Client: An arginine flanked by methionines stands out on a helix of my target, a bacterial nucleoid-associated protein.

The target sequence is: MFDKFKQAQNLMKMRSQAMQLKKKLEAITHSEEKDGCKVVVNGAQEVIKLEIDGQERRDVVDLINKASKEIQKESAKKMMEEGGGLSGLLGGMGGM

My starting 74-residue minibinder is: SPLDFKKYKEDFSFLVGMLIYLEEGKNVEKVLAPGLIYFLLVDDETAKDMDEAFDYVEKSGKSLEEMLKIVENA

Co-folded model of the target and the binder:
């Protein structure tokens, strides 16, 4: 009976621990610069700054990070479907 | 209600569906890893709302299948 809710509780705990690690990785940064283009990324692989000839392009940064997040979610869905356990259920949910 | 299912329908439907498969005990190792990856990509506010929704469902006695139908019809 409690197996499903126990697993949900475990999942939430594991997420919380992973998010704390992600916060630490976000503090690590690296920059590259070439031909007037400067980009800064963090250890969680997010773009945090983009400058072209001294002009910040926050619009492009936001779009890159949003697209990256969405494709990672879709990739996780695909991995679960190929694992065989949820292919019929996820296919139905995806078709909804 | 904290259960505005239209607001986060896709993420909630995915999580509930994953938990149904985990409840069945099939392919646990192959389901849990991608499920965790997906859930880590859900923002903190949505994750908190879904955690609260799970507490509500547990106390209400509804099945995960019933909850999935509610989300589908939202």
């Amino acid at each position: 009976m409690f197996d499903k809710f126990k697993q949900a509780q475990n999942l939430m705990k594991m997420r919380s621990q992973a998010m704390q690690l992600k916060k630490k990785l976000e503090a690590i940064t690296h920059s590259e610069e070439k031909d007037g283009c400067k980009v800064v990324v963090n250890g969680a692989q997010e773009v945090i700054k983009l400058e072209i000839d001294g002009q910040e392009r926050r619009d492009v940064v936001d779009l890159i990070n949003k697209a990256s997040k969405e494709i990672q979610k879709e990739s996780a869905k695909k991995m679960m479907e190929e694992g065989g356990g949820l292919s019929g259920l996820l296919g139905g949910m995806g078709g909804m | 209600s904290p259960l505005d299912f239209k607001k986060y329908k896709e993420d909630f439907s995915f999580l509930v569906g994953m938990l149904i498969y985990l409840e069945e005990g099939k392919n646990v190792e192959k389901v849990l890893a991608p499920g965790l990856i997906y859930f880590l990509l859900v923002d903190d506010e949505t994750a908190k709302d879904m955690d609260e929704a799970f507490d509500y469902v547990e106390k209400s006695g509804k099945s995960l299948e019933e909850m999935l139908k509610i989300v589908e019809n939202a």

Consultant: Every structure and shift in binding here comes from computer modelling, not measurement. Each mutant is built on, and compared with, the best binder so far, the incumbent.

Client: Does the binder bind better with Tyr21→Arg/Leu41→Asn?

Consultant: Yes, far better by prediction, making it the incumbent. The start has no reliable placement. Now Arg21 lies against target Met80 and hydrogen-bonds to its backbone, while Asn41 meets target Gln72 and Lys73. Either change could be responsible.

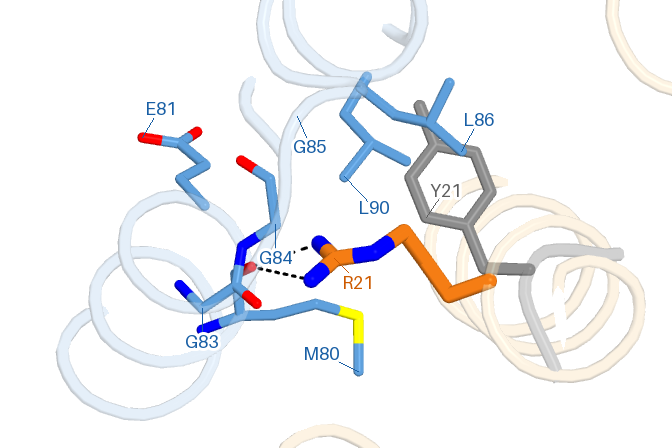
Tyr21→Arg near target Met80 and Gly83, with the old side chain gray, the new orange and target residues blue. Each close-up shows one of several predicted models, with close polar atoms joined by dashes; the text follows the consensus of the predictions, so the two can differ.

Client: In which direction does Phe14→Lys/Gly17→Thr push binding?

Consultant: Sharply downward in the model, with no convincing arrangement left. Phe14 covers target Ala76, Lys77 and Met80, whereas Gly17 has no steady partner, so trading the ring for a charge is the likelier cause.

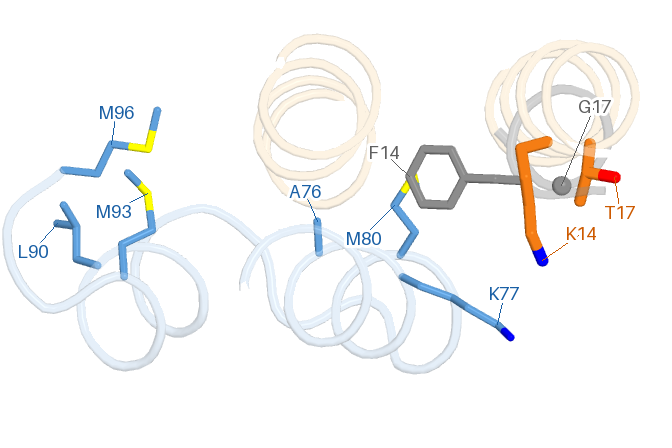
Phe14→Lys/Gly17→Thr near target Ala76, Lys77 and Met80.

Client: Is Asp11→Lys/Phe14→Val/Glu72→Leu tighter or looser than the incumbent?

Consultant: Far looser by prediction, and its placement becomes uncertain. Asp11 loses the charge that pairs with target Lys73, and valine probably cannot fill Phe14's space. Binder Glu72 has no lasting contact to lose.

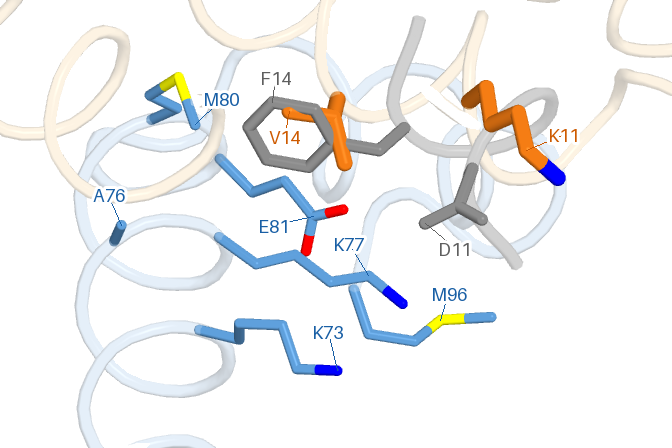
Asp11→Lys/Phe14→Val near target Lys73, Lys77 and Met80.

Client: Your verdict on Phe39→Trp/Glu58→Tyr: help, hindrance or neither?

Consultant: A predicted hindrance. Position 39 exchanges packing against target Met12 for Leu11 and Arg15. Tyr58 stays on target Phe5 and removes a like charge near target Asp3, so the contacts leave the decline unexplained.

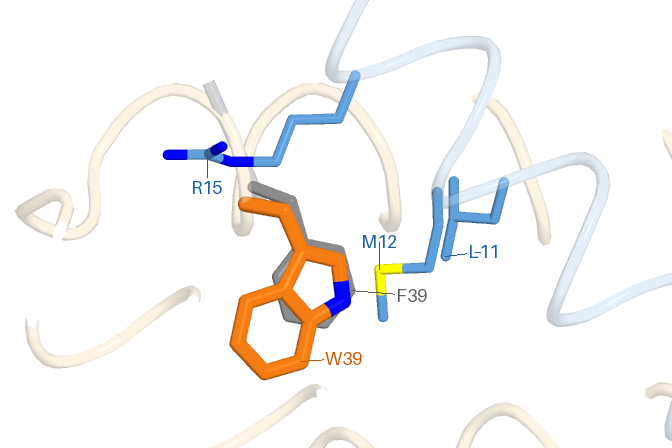
Phe39→Trp near target Leu11, Met12 and Arg15.

Client: What does Gly35→Lys/Ala47→Val/Asp51→Ile do to binding?

Consultant: It greatly weakens predicted binding, leaving no trustworthy complex. Gly35 grazes target Leu11 and Met80, Ala47 rests against target Arg15, and Asp51 skims target Met12. Bulkier replacements may not fit.

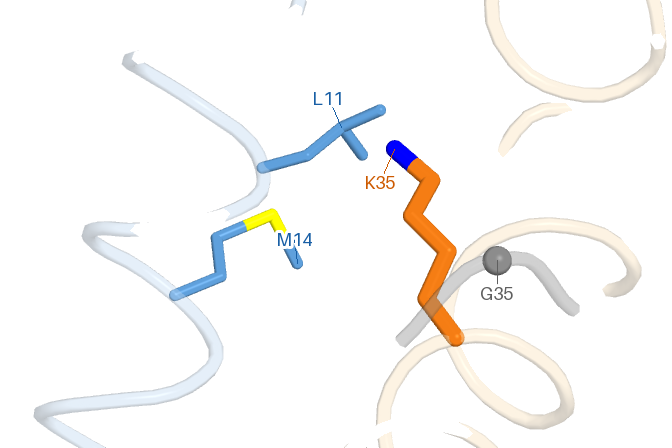
Gly35→Lys near target Leu11 and Met14.

Client: Does Leu22→Ser/Phe54→Asp weaken or strengthen the grip?

Consultant: It weakens the modelled grip severely, and the binder finds no dependable position. Leu22 lies along target Lys4 and Gln7, and Phe54 against target Ala8 and Met12. Small polar groups probably cannot replace that packing.

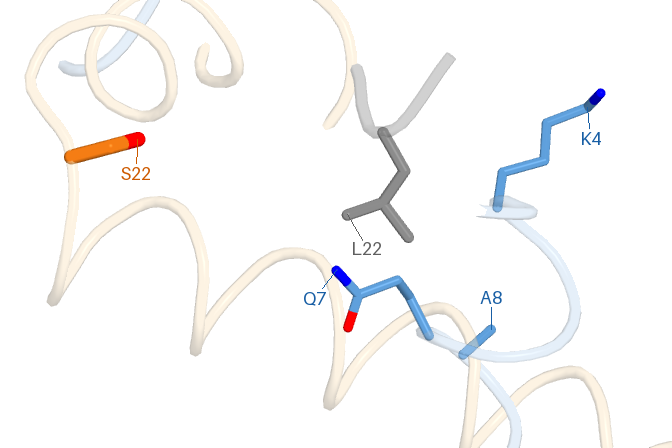
Leu22→Ser, laid onto the earlier design's pose, near target Lys4, Gln7 and Ala8.

Client: Is binding better with Leu19→Val/Glu23→Asp/Leu36→Val?

Consultant: No, it is predicted to be far worse. Val19 loses target Phe5, and Val36 exchanges target Arg15 for Leu11. Asp23 gains a salt bridge to target Lys4, apparently too little to offset the shortened side chains.

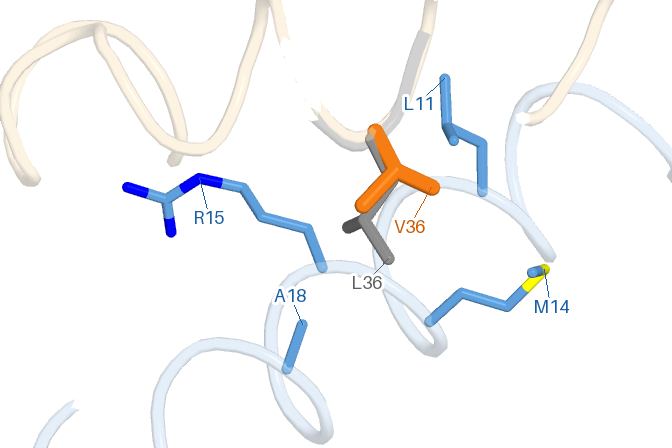
Leu36→Val near target Leu11, Met14 and Arg15.

Client: Which way does Glu10→Asp/Ser13→Asn/Glu23→Trp push binding?

Consultant: Downward, in the model. Glu10 forms a salt bridge with target Lys77, which the shorter Asp10 scarcely reaches, a plausible cause. Position 13 still lacks a steady partner, and position 23 stays against target Lys4.

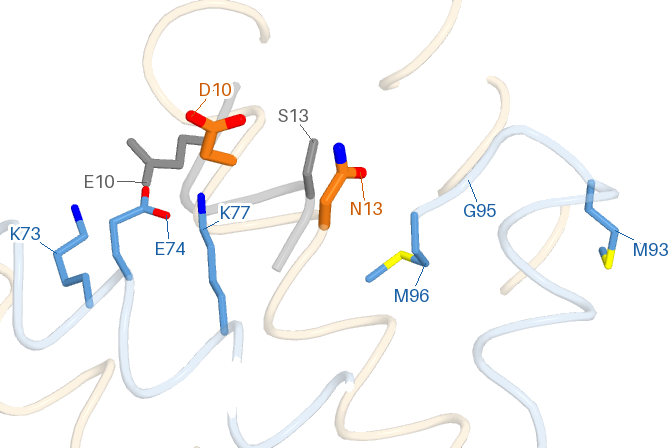
Glu10→Asp/Ser13→Asn near target Lys73, Glu74 and Lys77.

Client: Is the Gly17→Lys/Pro34→Ala mutant tighter or looser?

Consultant: Tighter by prediction, so it becomes the incumbent. Lys17 reaches target Met80, unlike glycine, while Ala34 keeps proline's contacts with target Ala76, Met79 and Met80. Binder Lys30 also gains a salt bridge to target Glu82. Replacing glycine and proline may steady both helices.

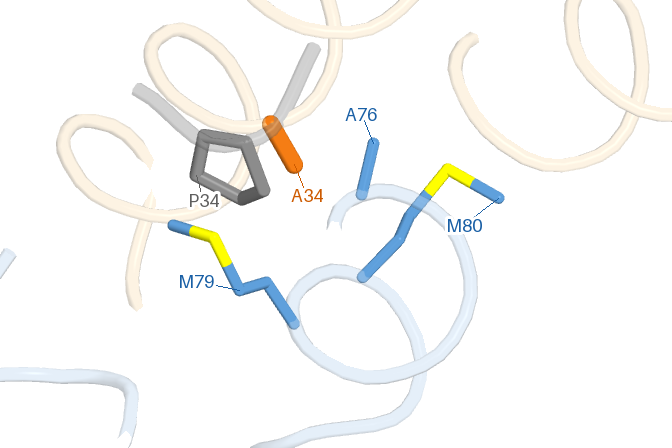
Pro34→Ala near target Ala76, Met79 and Met80.

Client: Is Lys30→Phe/Ile37→Gln/Phe54→Leu a help or a hindrance?

Consultant: A predicted help, and the new incumbent. Phe30 gives up the bridge to target Glu82 to lie across Met79, Gly84 and Gly85. Gln37 hydrogen-bonds to target Gln72's side chain and backbone, where isoleucine only packs. Leu54 keeps target Ala8 and exchanges Met12 for Gln9. Their contributions cannot be separated.

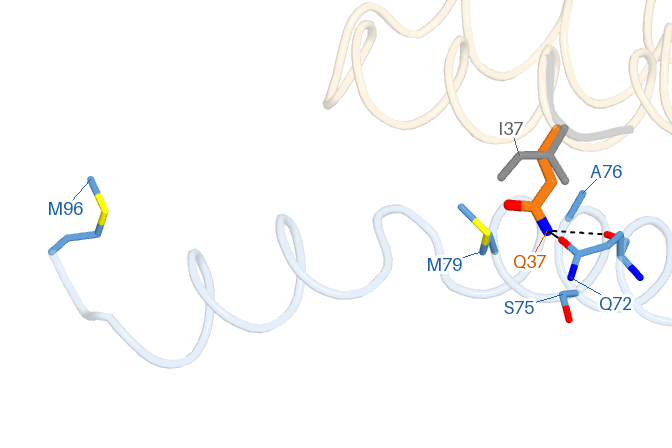
Ile37→Gln near target Gln72, Ala76 and Met79.

Client: What does Leu22→Ala/Gly35→Ile do?

Consultant: It greatly weakens computed binding, with no credible placement. Alanine probably falls short of Leu22's partners, target Lys4 and Gln7, while isoleucine may crowd target Leu11, which Gly35 just brushes.

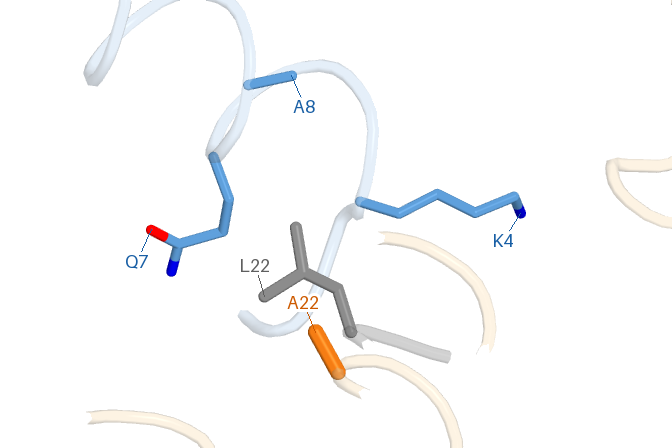
Leu22→Ala near target Lys4, Gln7 and Ala8.

Client: Does Leu22→Glu/Phe30→Pro/Val42→Thr weaken or strengthen the grip?

Consultant: It weakens the predicted grip greatly. Glu22 leaves target Lys4 and Gln7 for Phe2. Pro30 loses the ring's contacts and only grazes target Gly83. Thr42 keeps its backbone hydrogen bond to target Arg15 but loses Lys73.

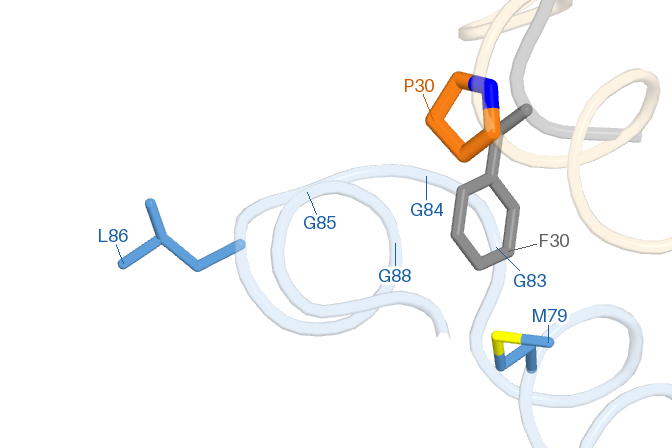
Phe30→Pro near target Met79, Gly83, Gly84 and Gly85.

Client: Does it bind better with Phe30→Gln/Phe39→Leu/Leu54→Ile?

Consultant: No, about the same in the model, so the incumbent stays. Gln30 loses the target glycines but hydrogen-bonds to target Met79's backbone. Leu39 keeps target Met12 and adds Leu11, and Ile54 meets target Phe5, Ala8 and Met12. Remaining hydrophobic may be what preserves those two positions.

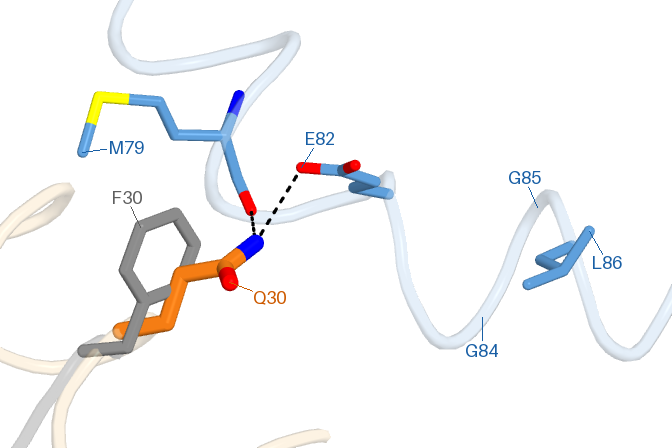
Phe30→Gln near target Met79, Gly84 and Gly85.

Client: In which direction does Val42→Glu/Leu64→Asp push binding?

Consultant: Nowhere; predicted binding stays put, as does the incumbent. Glu42 adds a salt bridge to target Lys73, and Asp64 replaces packing against target Lys4 with another. However, binder Glu10 and Asp11 lose their bridges to that same Lys73, so the effects may cancel.

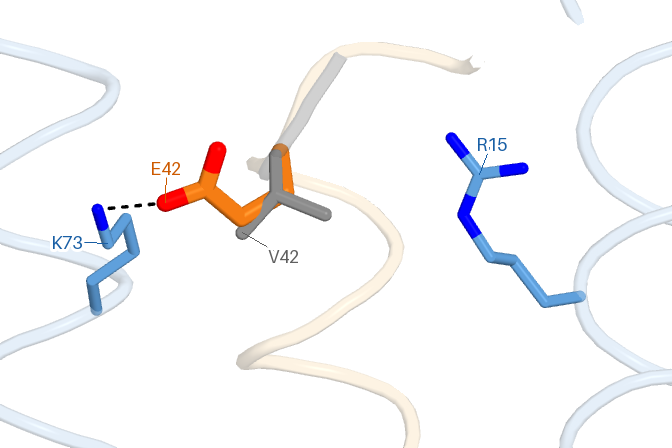
Val42→Glu near target Arg15 and Lys73.

Client: Is Gly35→Met/Phe39→Gln tighter or looser?

Consultant: Far looser, by prediction. Met35 presses against target Ala8, Leu11 and Met12, where glycine makes little contact, but Gln39 loses Met12, and binder Leu36 leaves target Met14 and Arg15. The added bulk may displace helix 2, or position 39 may need a hydrophobic group.

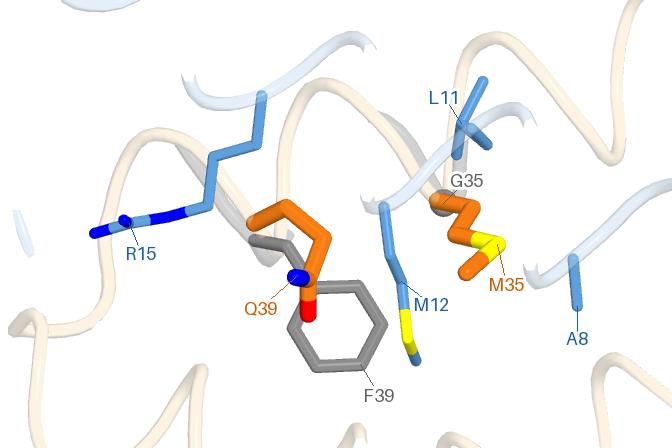
Gly35→Met/Phe39→Gln near target Ala8, Leu11, Met12 and Arg15.

Client: Your verdict on Val42→Tyr/Ala47→Gly?

Consultant: A large hindrance in the model. Tyr42 keeps valine's contacts and adds a hydrogen bond to target Lys73, yet Gly47 nearly loses alanine's contact with target Arg15. Glycine may also loosen helix 3, though tyrosine's bulk could contribute.

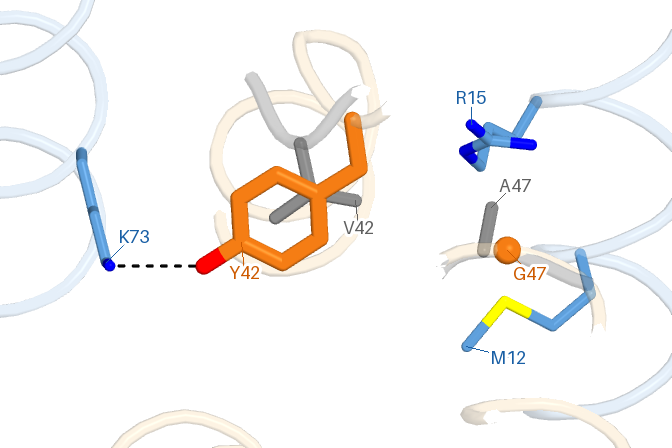
Val42→Tyr/Ala47→Gly near target Met12, Arg15 and Lys73.

Client: What does Leu36→Ile/Gln37→Tyr do to binding?

Consultant: It weakens predicted binding. Ile36 retains target Met14 and Arg15 and adds Leu11. Tyr37 rests against target Gln72 and Ala76 without glutamine's hydrogen bonds, which seems the likelier cost.

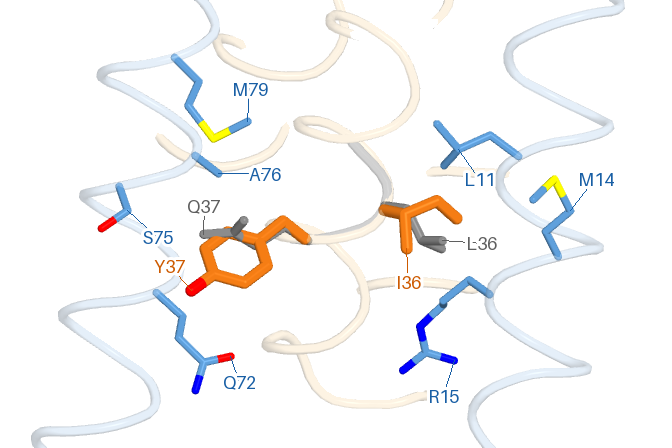
Leu36→Ile/Gln37→Tyr near target Met14, Arg15, Gln72 and Ala76.

Client: Does Lys17→Tyr/Asp44→Leu weaken or strengthen the grip?

Consultant: It weakens the modelled grip. Lys17 only skims target Met80 and Glu81 in the incumbent, whereas Tyr17 engages target Met80, Leu86, Leu90 and Met93. Losing Asp44's salt bridge to target Arg15 may outweigh that gain.

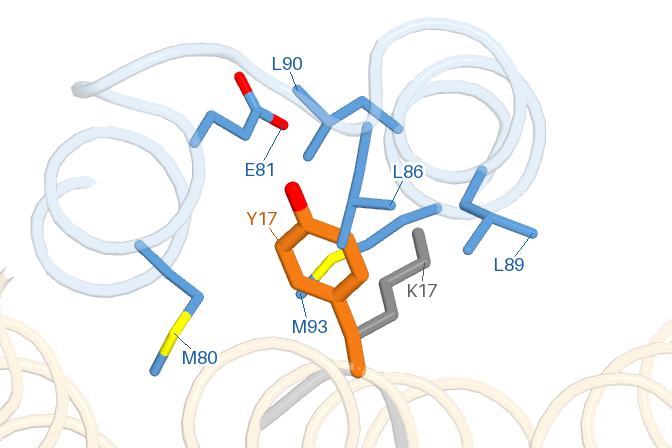
Lys17→Tyr, with the old binder laid onto the new pose, near target Met80, Leu86, Leu90 and Met93.

Client: Which design ranks best overall?

Consultant: The one carrying Gly17→Lys/Tyr21→Arg/Lys30→Phe/Pro34→Ala/Ile37→Gln/Leu41→Asn/Phe54→Leu. It is predicted to bind far better than the start, with a confidently modelled interface.

Its sequence is: SPLDFKKYKEDFSFLVKMLIRLEEGKNVEFVLAAGLQYFLNVDDETAKDMDEALDYVEKSGKSLEEMLKIVENA

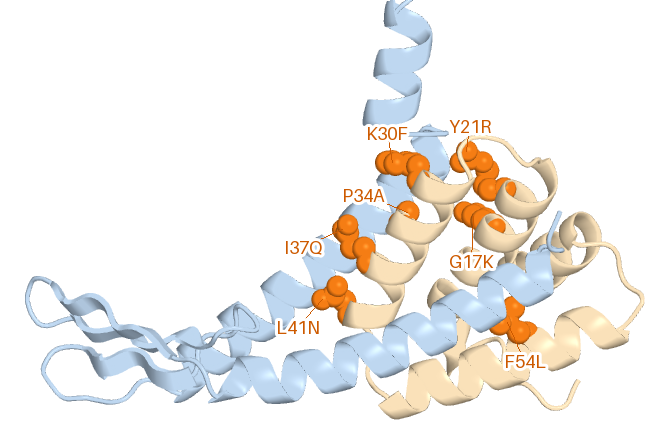
The whole final complex, target pale blue and binder pale orange, with side chains that differ from the start as orange spheres.

Client: So what does this target want from a binder?

Consultant: The predictions favor hydrophobic packing against both helical stretches, edged with polar partners. On one side, binder Phe14 and Phe30 cover the patch around target Ala76, Met79 and Met80. Arg21 bonds to the target backbone, Gln37 and Asn41 meet target Gln72, and acidic Glu10 and Asp11 pair with the target's nearby lysines.

On the other side, they favor binder leucines at 19, 22 and 36, hydrophobic residues at 39 and 54, and glycine at 35. Target Arg15 is surrounded by binder Asp44, Ala47 and the backbone at 39 and 42.

Because the changes come in groups, these preferences are inferences, but the predictions discourage losing the ring at 14, adding bulk at 35, shortening those leucines or removing the acids that form salt bridges. They favor keeping this fit over adding contacts at its expense.